# Exploring an antibody interface with an ACT domain protein

The target is an ACT domain-containing protein from Actinomycetes, and the sequence used here may be just one domain of it.

Target sequence: MPPPRVMILADASRTATVIEVRAHDRPGLLWRVGQALGSCGLQVRAAQVDTLGAEAVDVFYVVDEEGLPLEDPAALAAVREEVLAALR

Starting antibody Fv: VH: EVQLVQSGAEVKKPGESLKISCKGSGYDFTGYLISWVRQMPGKGLEWMGFIHPKKSKINYAPSFQGQVTISADKSISTAYLQWSSLKASDTAMYYCARSDAKKPHLAFDSWGQGTLVTVSS VL: DIQMTQSPSSLSASVGDRVTITCRASQSVINQLAWYQQKPGKAPKLLIYAASNLQSGVPSRFSGSGSGTDFTLTISSLQPEDFATYYCQQELDEPWTFGQGTKVEIK

This is the structural model for those sequences.
């Protein structure tokens, strides 16, 4: 049973921060991720929701309060950890 | 009323420089991306790049990187498109268009009237 | 780059006809797809944003549908003022590419 994974997809977009989430597909998964992103001050511009077997594979395009991607490595790491925590 | 008013038509020779403008009014200029879009005679639309005036963030389409300069002066709510050395192939209509940087979609909800640039010897 | 392919490139129709224009993306653009109308000598005008939302001031005979890679613009009853060229554009990934256009002509 693979653990949940959260990846920042560098260079996937120059107008948004792109976050891939792989986790067991379950009710409320998107809401939990959305709440985590919101607590980091991020807004979801678009989300590609998909499933690979029993695993949800979701890709989020997110921006800050000014409509810009996050570029600071420390801020990106904090976002990754916050989303990962919401998946546990 | 939201308006994007562009500078007038230009007739230039190859090698000359040019800077055209797009002035926004009736809205908070700094909350919107300003894109430039090229339409060559008889052809479709090509996105050239945008500027985020508040943060001075500029992104170019790869085919236009290094070919033009996009800039803005937010104190007068104006974006610019500039060539250092025009070519005959730069002959086209150039539009500016805005999109709300903070919305989930980036559709161009308002367009300038266009600036015709003619480059011929 | 995400390529946007419109079909057909042109069509002839009569006033009152139902017109359907399709737009296909080379990879998923989710719902980040807009439709524009351009009349000769004029700037484009936004019709549909986020695949299916009607822009304010646009007549209700226009509608958009689709997601992912396949999108459709429908004009339910063509009017004389609708003879124009229509463009789709994706805004998910830069460069924000347009389709090649579909010219709608009077028959």

The site spans target strand residues Q43 to Q48 and Y61, a loop from A12 to T15, and an acidic loop carrying D64, E65, E66, G67, L68 and E71. Numbering runs sequentially along each chain and follows no antibody scheme.

All structures and binding changes here come from computer predictions, and none is measured. Each mutant is built on the best design so far, the incumbent, and compared with it.

## Light-chain Q to E at position 32 and E to R at 94

Light-chain Q32 rests against target A46, while light-chain E94 forms a salt bridge with target R14 and touches T15. Predicted affinity falls far below that of the starting design.

The mutant cannot be placed reliably on the target. An arginine facing target R14 could be repelled, but either substitution might be responsible.

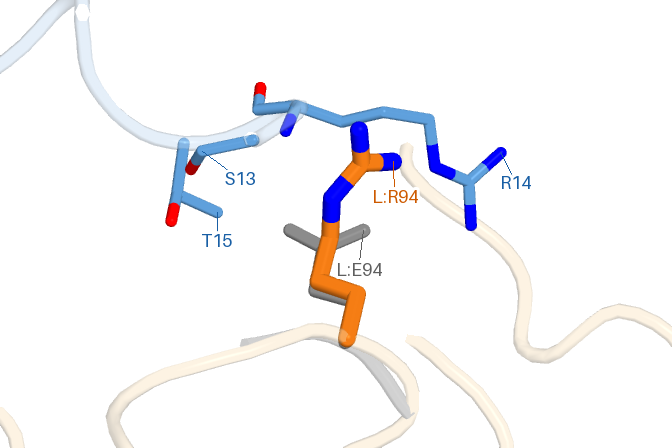
Light-chain E to R at 94, overlaid on the earlier pose near target S13, R14 and T15, with the old side chain gray, the new orange and the target blue. These views use one predicted model apiece and draw its polar contacts as dashes; some don't hold up in repeat predictions, and the text doesn't count them.

## Heavy-chain K to R at position 55

Heavy-chain K55 lies against target E66 and L68. The computed verdict is an improved binder, which becomes the incumbent.

Arginine keeps those contacts and adds a salt bridge to target D64. Its longer reach and broad, charged tip probably engage a carboxylate that lysine misses.

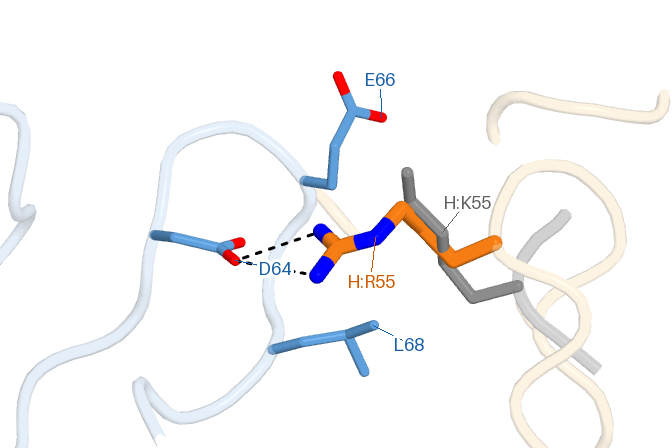
Heavy-chain K to R at 55, with target D64, E66 and L68.

## Heavy-chain L to A at position 106

Heavy-chain L106 sits against target R45. Compared with the incumbent, alanine is predicted to make a far poorer binder.

No dependable bound structure emerges. Arginine has a hydrocarbon stem that leucine can cover, and alanine is probably too short for the job.

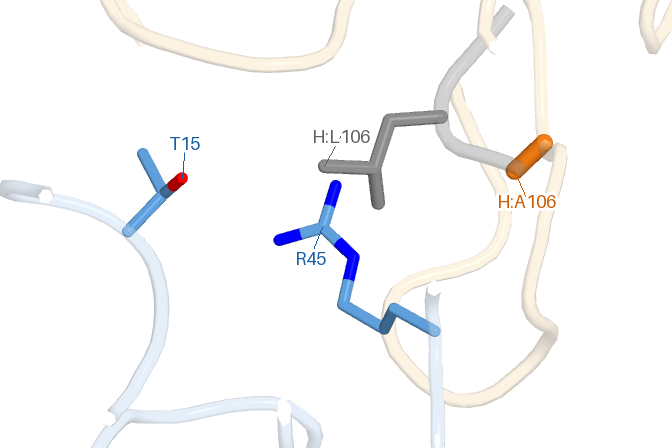
Heavy-chain L to A at 106, with target T15 and R45.

## Light-chain I to T at position 30

Light-chain I30 nestles among target A46, A47, Q48 and Y61. Modelled affinity declines.

Threonine retains only the contact with A46. This largely nonpolar patch seems to prefer the bigger, greasier isoleucine.

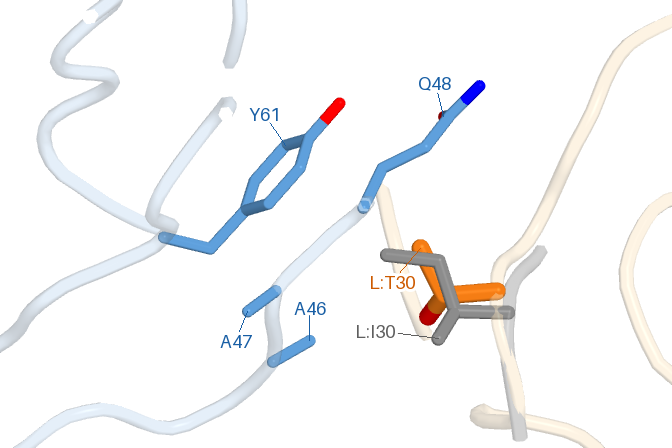
Light-chain I to T at 30, with target A46, A47, Q48 and Y61.

## Heavy-chain P to Y at position 104 and L to F at 106

Heavy-chain P104 grazes target V44 and R45, and heavy-chain L106 leans on that same arginine. The predicted verdict is an impaired binder.

Tyrosine remains peripheral, while phenylalanine reaches target T15 as well as R45. Nearby heavy-chain residues gain contacts with the acidic loop, but light-chain E94 and W96 lose hydrogen bonds to target T15. The added bulk may shift the fit, though neither ring can be singled out.

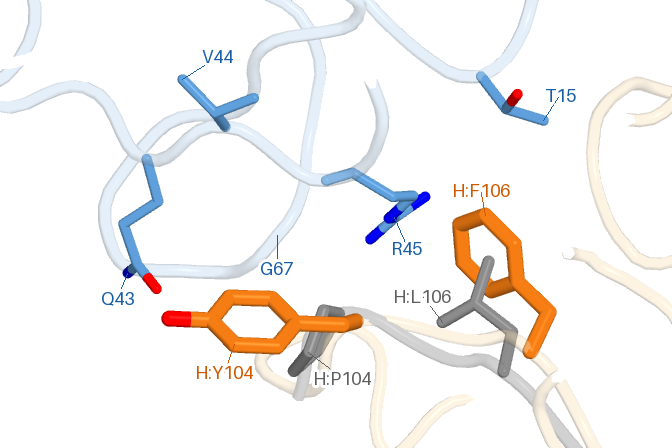
Heavy-chain P to Y at 104 and L to F at 106, with target T15, V44 and R45.

## Heavy-chain N to D at position 59 and light-chain D to N at 93

Heavy-chain N59 brushes target R14. Light-chain D93 touches target S13 and hydrogen-bonds to it and to the R14 backbone. Together, the substitutions are predicted to weaken binding.

Heavy-chain D59 gains a salt bridge to target R14, but light-chain N93 only skims target A12 and Y61, and hydrogen bonds to T15 disappear. Losing the aspartate's hold on this loop may outweigh the new charge pair.

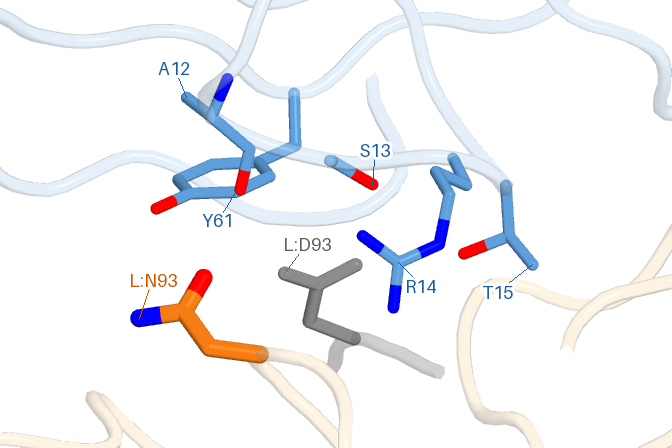
Light-chain D to N at 93, with target A12 to T15 and Y61.

## Heavy-chain P to K at position 104

Heavy-chain P104 makes only glancing contact with target V44 and R45. Predicted affinity improves, so lysine joins heavy-chain R55 in the incumbent.

Lysine is just as loosely engaged, and light-chain S28 loses its hydrogen bond to target Q48. The contacts do not explain the gain.

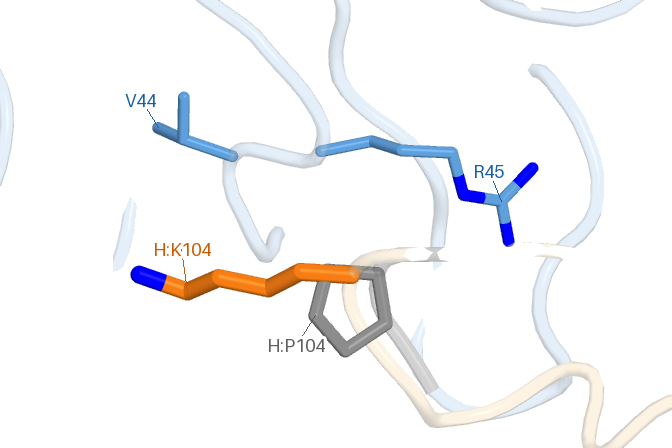
Heavy-chain P to K at 104, with target V44 and R45.

## Heavy-chain L to F at position 106 and light-chain D to E at 93

Heavy-chain L106 covers target R45, while light-chain D93 holds target S13 and the R14 backbone. The computed verdict is a severely impaired binder.

Phenylalanine again adds contact with target T15. Glutamate bonds to target Y61 instead of the loop, and light-chain hydrogen bonds to T15 vanish. A loosened loop is a plausible cause despite new contacts elsewhere, but this pair cannot separate the substitutions.

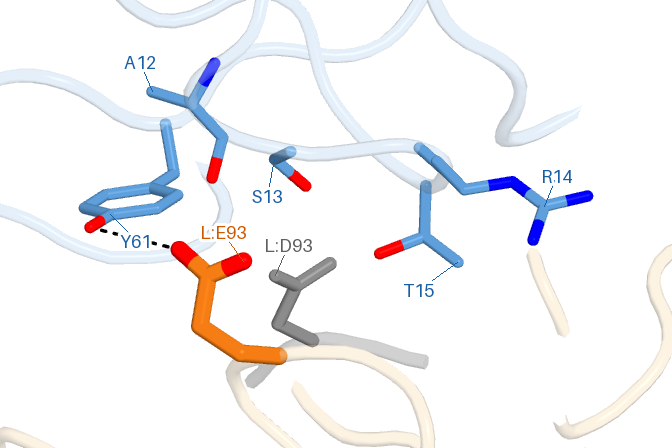
Light-chain D to E at 93, with target A12 to T15 and Y61.

## Heavy-chain N to Y at position 59

Heavy-chain N59 scarcely reaches target R14. Against the incumbent, tyrosine is predicted to give a poorer binder.

It lies against R14 and bonds to its backbone. However, heavy-chain Y60 loses its own bond to that arginine, and light-chain D93 lets go of target S13. The ring may displace interactions worth more than those gained.

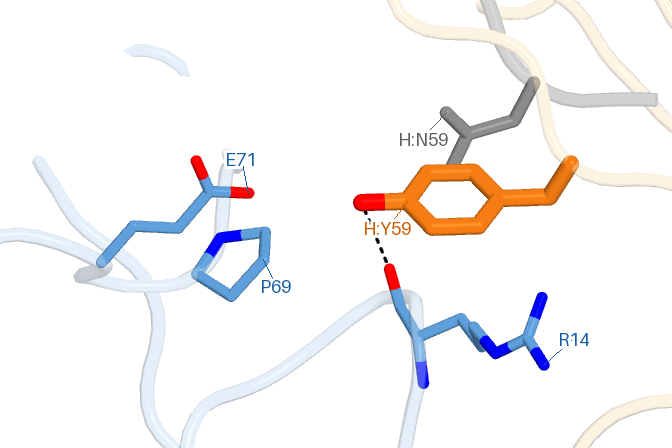
Heavy-chain N to Y at 59, with target R14, P69 and E71.

## Light-chain E to S at position 94

Light-chain E94 touches target R14 and T15, forming a salt bridge with the former and bonding to the latter through its own backbone. Modelled affinity is about the same, and the incumbent stays.

Serine keeps only the packing against R14, and light-chain W96 loses its bond to target T15. New heavy-chain contacts with target R14, T15 and Q43 may compensate, or the salt bridge may simply be worth little.

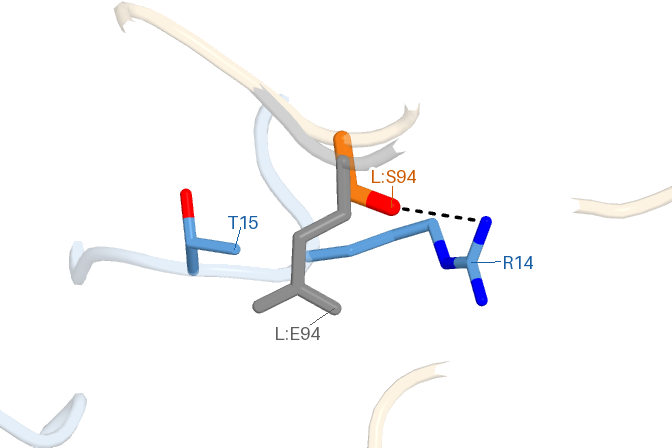
Light-chain E to S at 94, with target R14 and T15.

## Heavy-chain K to N at position 54 and R to H at 55

Heavy-chain K54 and R55 form salt bridges with target E66 and D64, respectively. The prediction is a greatly impaired binder.

Asparagine hardly reaches target E66, histidine keeps only L68, and neighbouring heavy-chain H52 and K57 also lose contacts. Shorter, largely neutral side chains seem a poor match for the acidic loop, though their separate costs are unknown.

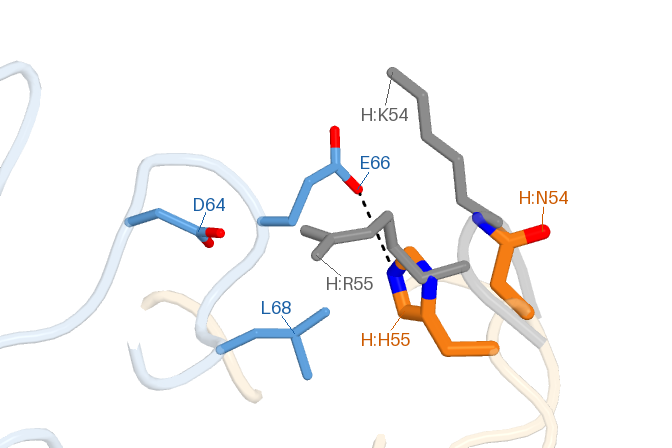
Heavy-chain K to N at 54 and R to H at 55, with target D64, E66 and L68.

## Light-chain E to K at position 91

Light-chain E91 only brushes target T15. Reversing its charge is predicted to leave binding essentially unchanged, so the substitution is not kept.

Lysine is similarly distant, although hydrogen bonds appear elsewhere along the light chain. This position probably lies too far out for its charge to matter much.

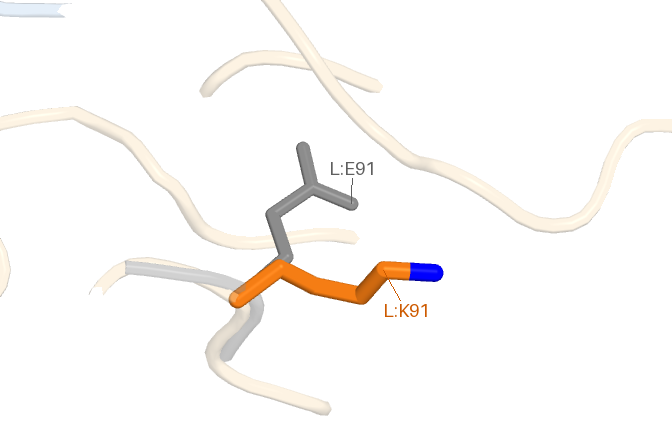
Light-chain E to K at 91, with no target residue near enough to draw.

## Heavy-chain A to K at position 101

Heavy-chain A101 hydrogen-bonds through its backbone to target R45. Computed affinity drops below the incumbent's.

Lysine preserves that bond and adds a salt bridge to target E66. Light-chain S28 regains target Q48, while heavy-chain Y60 loses its bond to target R14. These contacts do not clearly explain the decline.

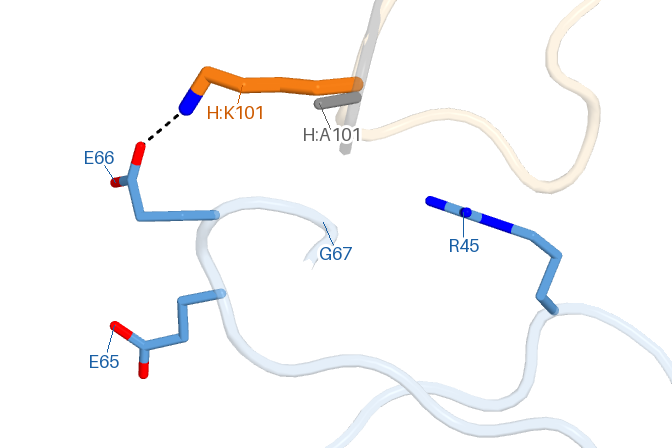
Heavy-chain A to K at 101, with target R45, E65, E66 and G67.

## Light-chain L to Y at position 92 and W to F at 96

Light-chain L92 rests on target Y61, and light-chain W96 both touches and hydrogen-bonds to target T15. The modelled verdict is a much weaker binder.

Its position on the target is uncertain. Tyrosine might crowd target Y61, and phenylalanine offers T15 less surface and no hydrogen-bond donor, but neither explanation is tested alone.

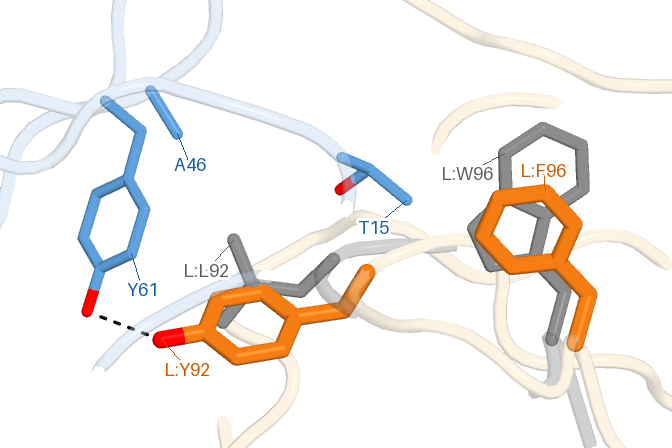
Light-chain L to Y at 92 and W to F at 96, with target T15, A46 and Y61.

## Light-chain D to E at position 93

Light-chain D93 hydrogen-bonds to target S13 and the R14 backbone. On its own, glutamate is predicted to make a far poorer binder.

It again bonds to target Y61 instead, and light-chain E94 and W96 lose their bonds to target T15. Since the charge is unchanged, the extra methylene probably spoils the fit to the loop. This substitution could account for the earlier drop when paired with heavy-chain F106.

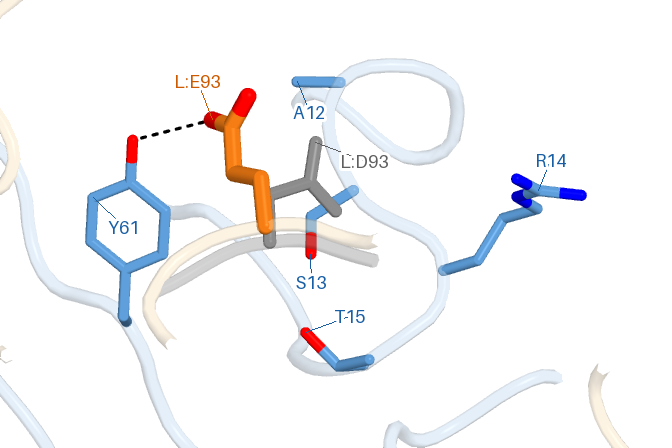
Light-chain D to E at 93, with target A12 to T15 and Y61.

## Heavy-chain L to F at position 33 and K to P at 104

Heavy-chain L33 has no consistent target contact, and heavy-chain K104 skims target V44 and R45. Predicted affinity improves, and both substitutions enter the incumbent.

Phenylalanine reaches target L68, the restored proline settles against R45, and light-chain Q32 and E94 gain hydrogen bonds. Because lysine previously outperformed proline, the new hydrophobic contact is the likelier contributor, although this pair does not isolate it.

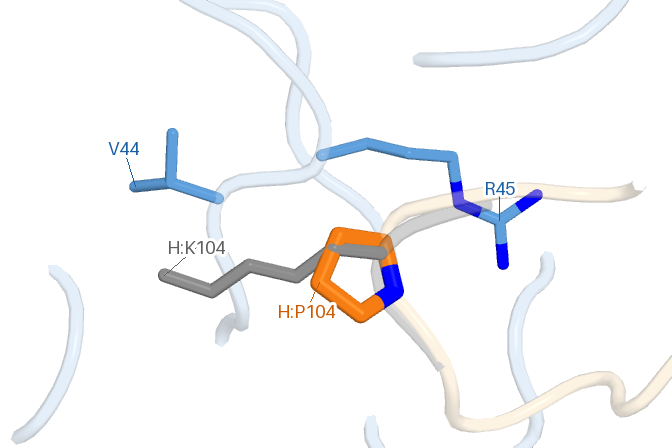
Heavy-chain K to P at 104, with target V44 and R45.

## Heavy-chain P to K at position 104 and light-chain E to S at 94

Heavy-chain P104 now rests on target R45, while light-chain E94 engages target R14 and T15. The computed verdict is a roughly equivalent binder, and the incumbent stands.

Lysine keeps the R45 contact. Serine still touches R14 but gives up the salt bridge and the bonds to T15. Both positions may be tolerant, or their effects may cancel.

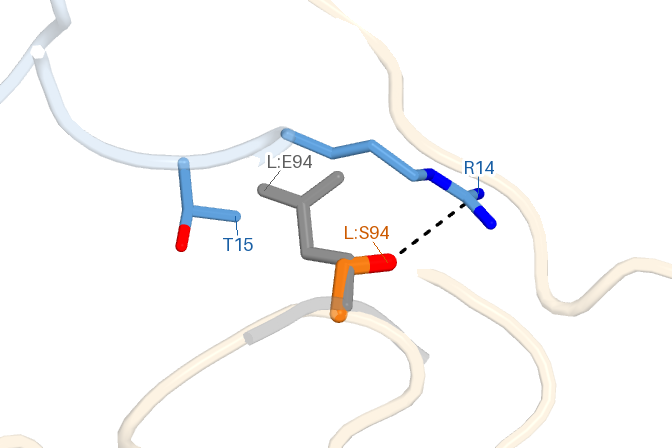
Light-chain E to S at 94, with target R14 and T15.

## Light-chain E to S at position 94, with heavy-chain F33 present

Light-chain E94 pairs with target R14 and hydrogen-bonds to T15. Serine alone is predicted to leave binding about the same, and it is not kept.

It again retains only packing against target R14, while T15 gains contact with heavy-chain F50 and loses its bond to light-chain W96. The salt bridge looks dispensable. Comparison with the previous mutant also suggests that lysine and proline serve similarly at heavy-chain 104 in this background.

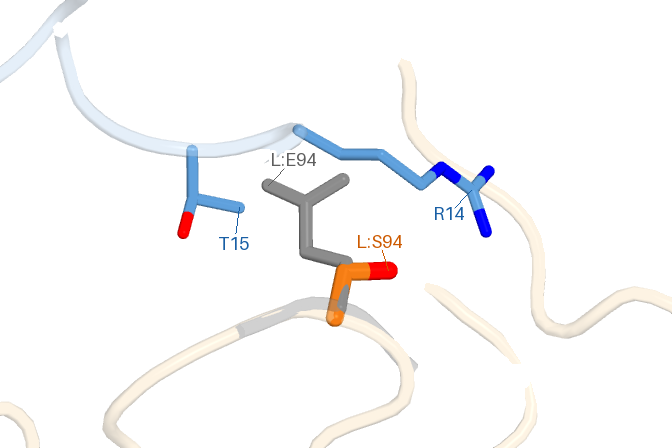
Light-chain E to S at 94, with target R14 and T15.

## The resulting design

The best design overall is: VH: EVQLVQSGAEVKKPGESLKISCKGSGYDFTGYFISWVRQMPGKGLEWMGFIHPKRSKINYAPSFQGQVTISADKSISTAYLQWSSLKASDTAMYYCARSDAKKPHLAFDSWGQGTLVTVSS VL: DIQMTQSPSSLSASVGDRVTITCRASQSVINQLAWYQQKPGKAPKLLIYAASNLQSGVPSRFSGSGSGTDFTLTISSLQPEDFATYYCQQELDEPWTFGQGTKVEIK

It differs from the start by heavy-chain L to F at position 33 and K to R at position 55, with position 104 back at proline. It is predicted to bind far better than the starting antibody, and its interface is modelled with confidence.

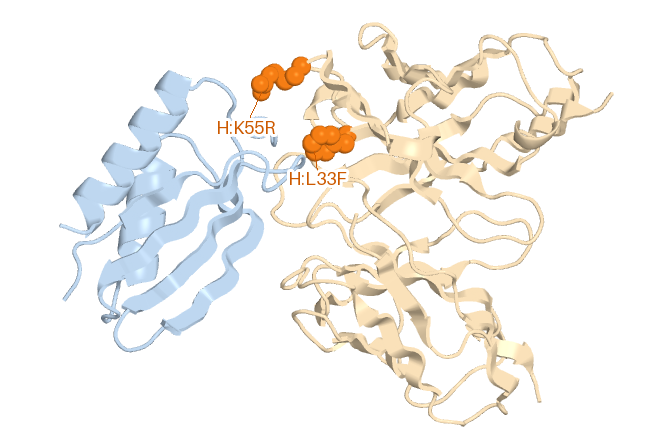
The whole complex, with the target pale blue, the binder pale orange and side chains that differ from the start as orange spheres.

## What this target wants from a binder

At the target's acidic loop, the predictions favor long, positive side chains: heavy-chain K54, R55 and K57 meet target E66, D64 and E71. They also appear to favor a hydrophobic ring at heavy-chain 33, against target L68.

Across the strands, they favor nonpolar packing, with heavy-chain L106 on target R45 and light-chain I30 among target A46 to Q48 and Y61. At target S13 and R14, the preference is for the short aspartate at light-chain 93. Light-chain L92 and W96 are worth preserving, though they are only tested together. There is more latitude at light-chain 91, for serine at light-chain 94, and for lysine or proline at heavy-chain 104.

The predictions argue against shrinking the hydrophobic contacts, lengthening light-chain D93, putting tyrosine at heavy-chain 59, or removing the positive pair at heavy-chain 54 and 55. An extra salt bridge does not guarantee better predicted binding, as heavy-chain K101 shows, so judge each new contact alongside what changes across the rest of the interface.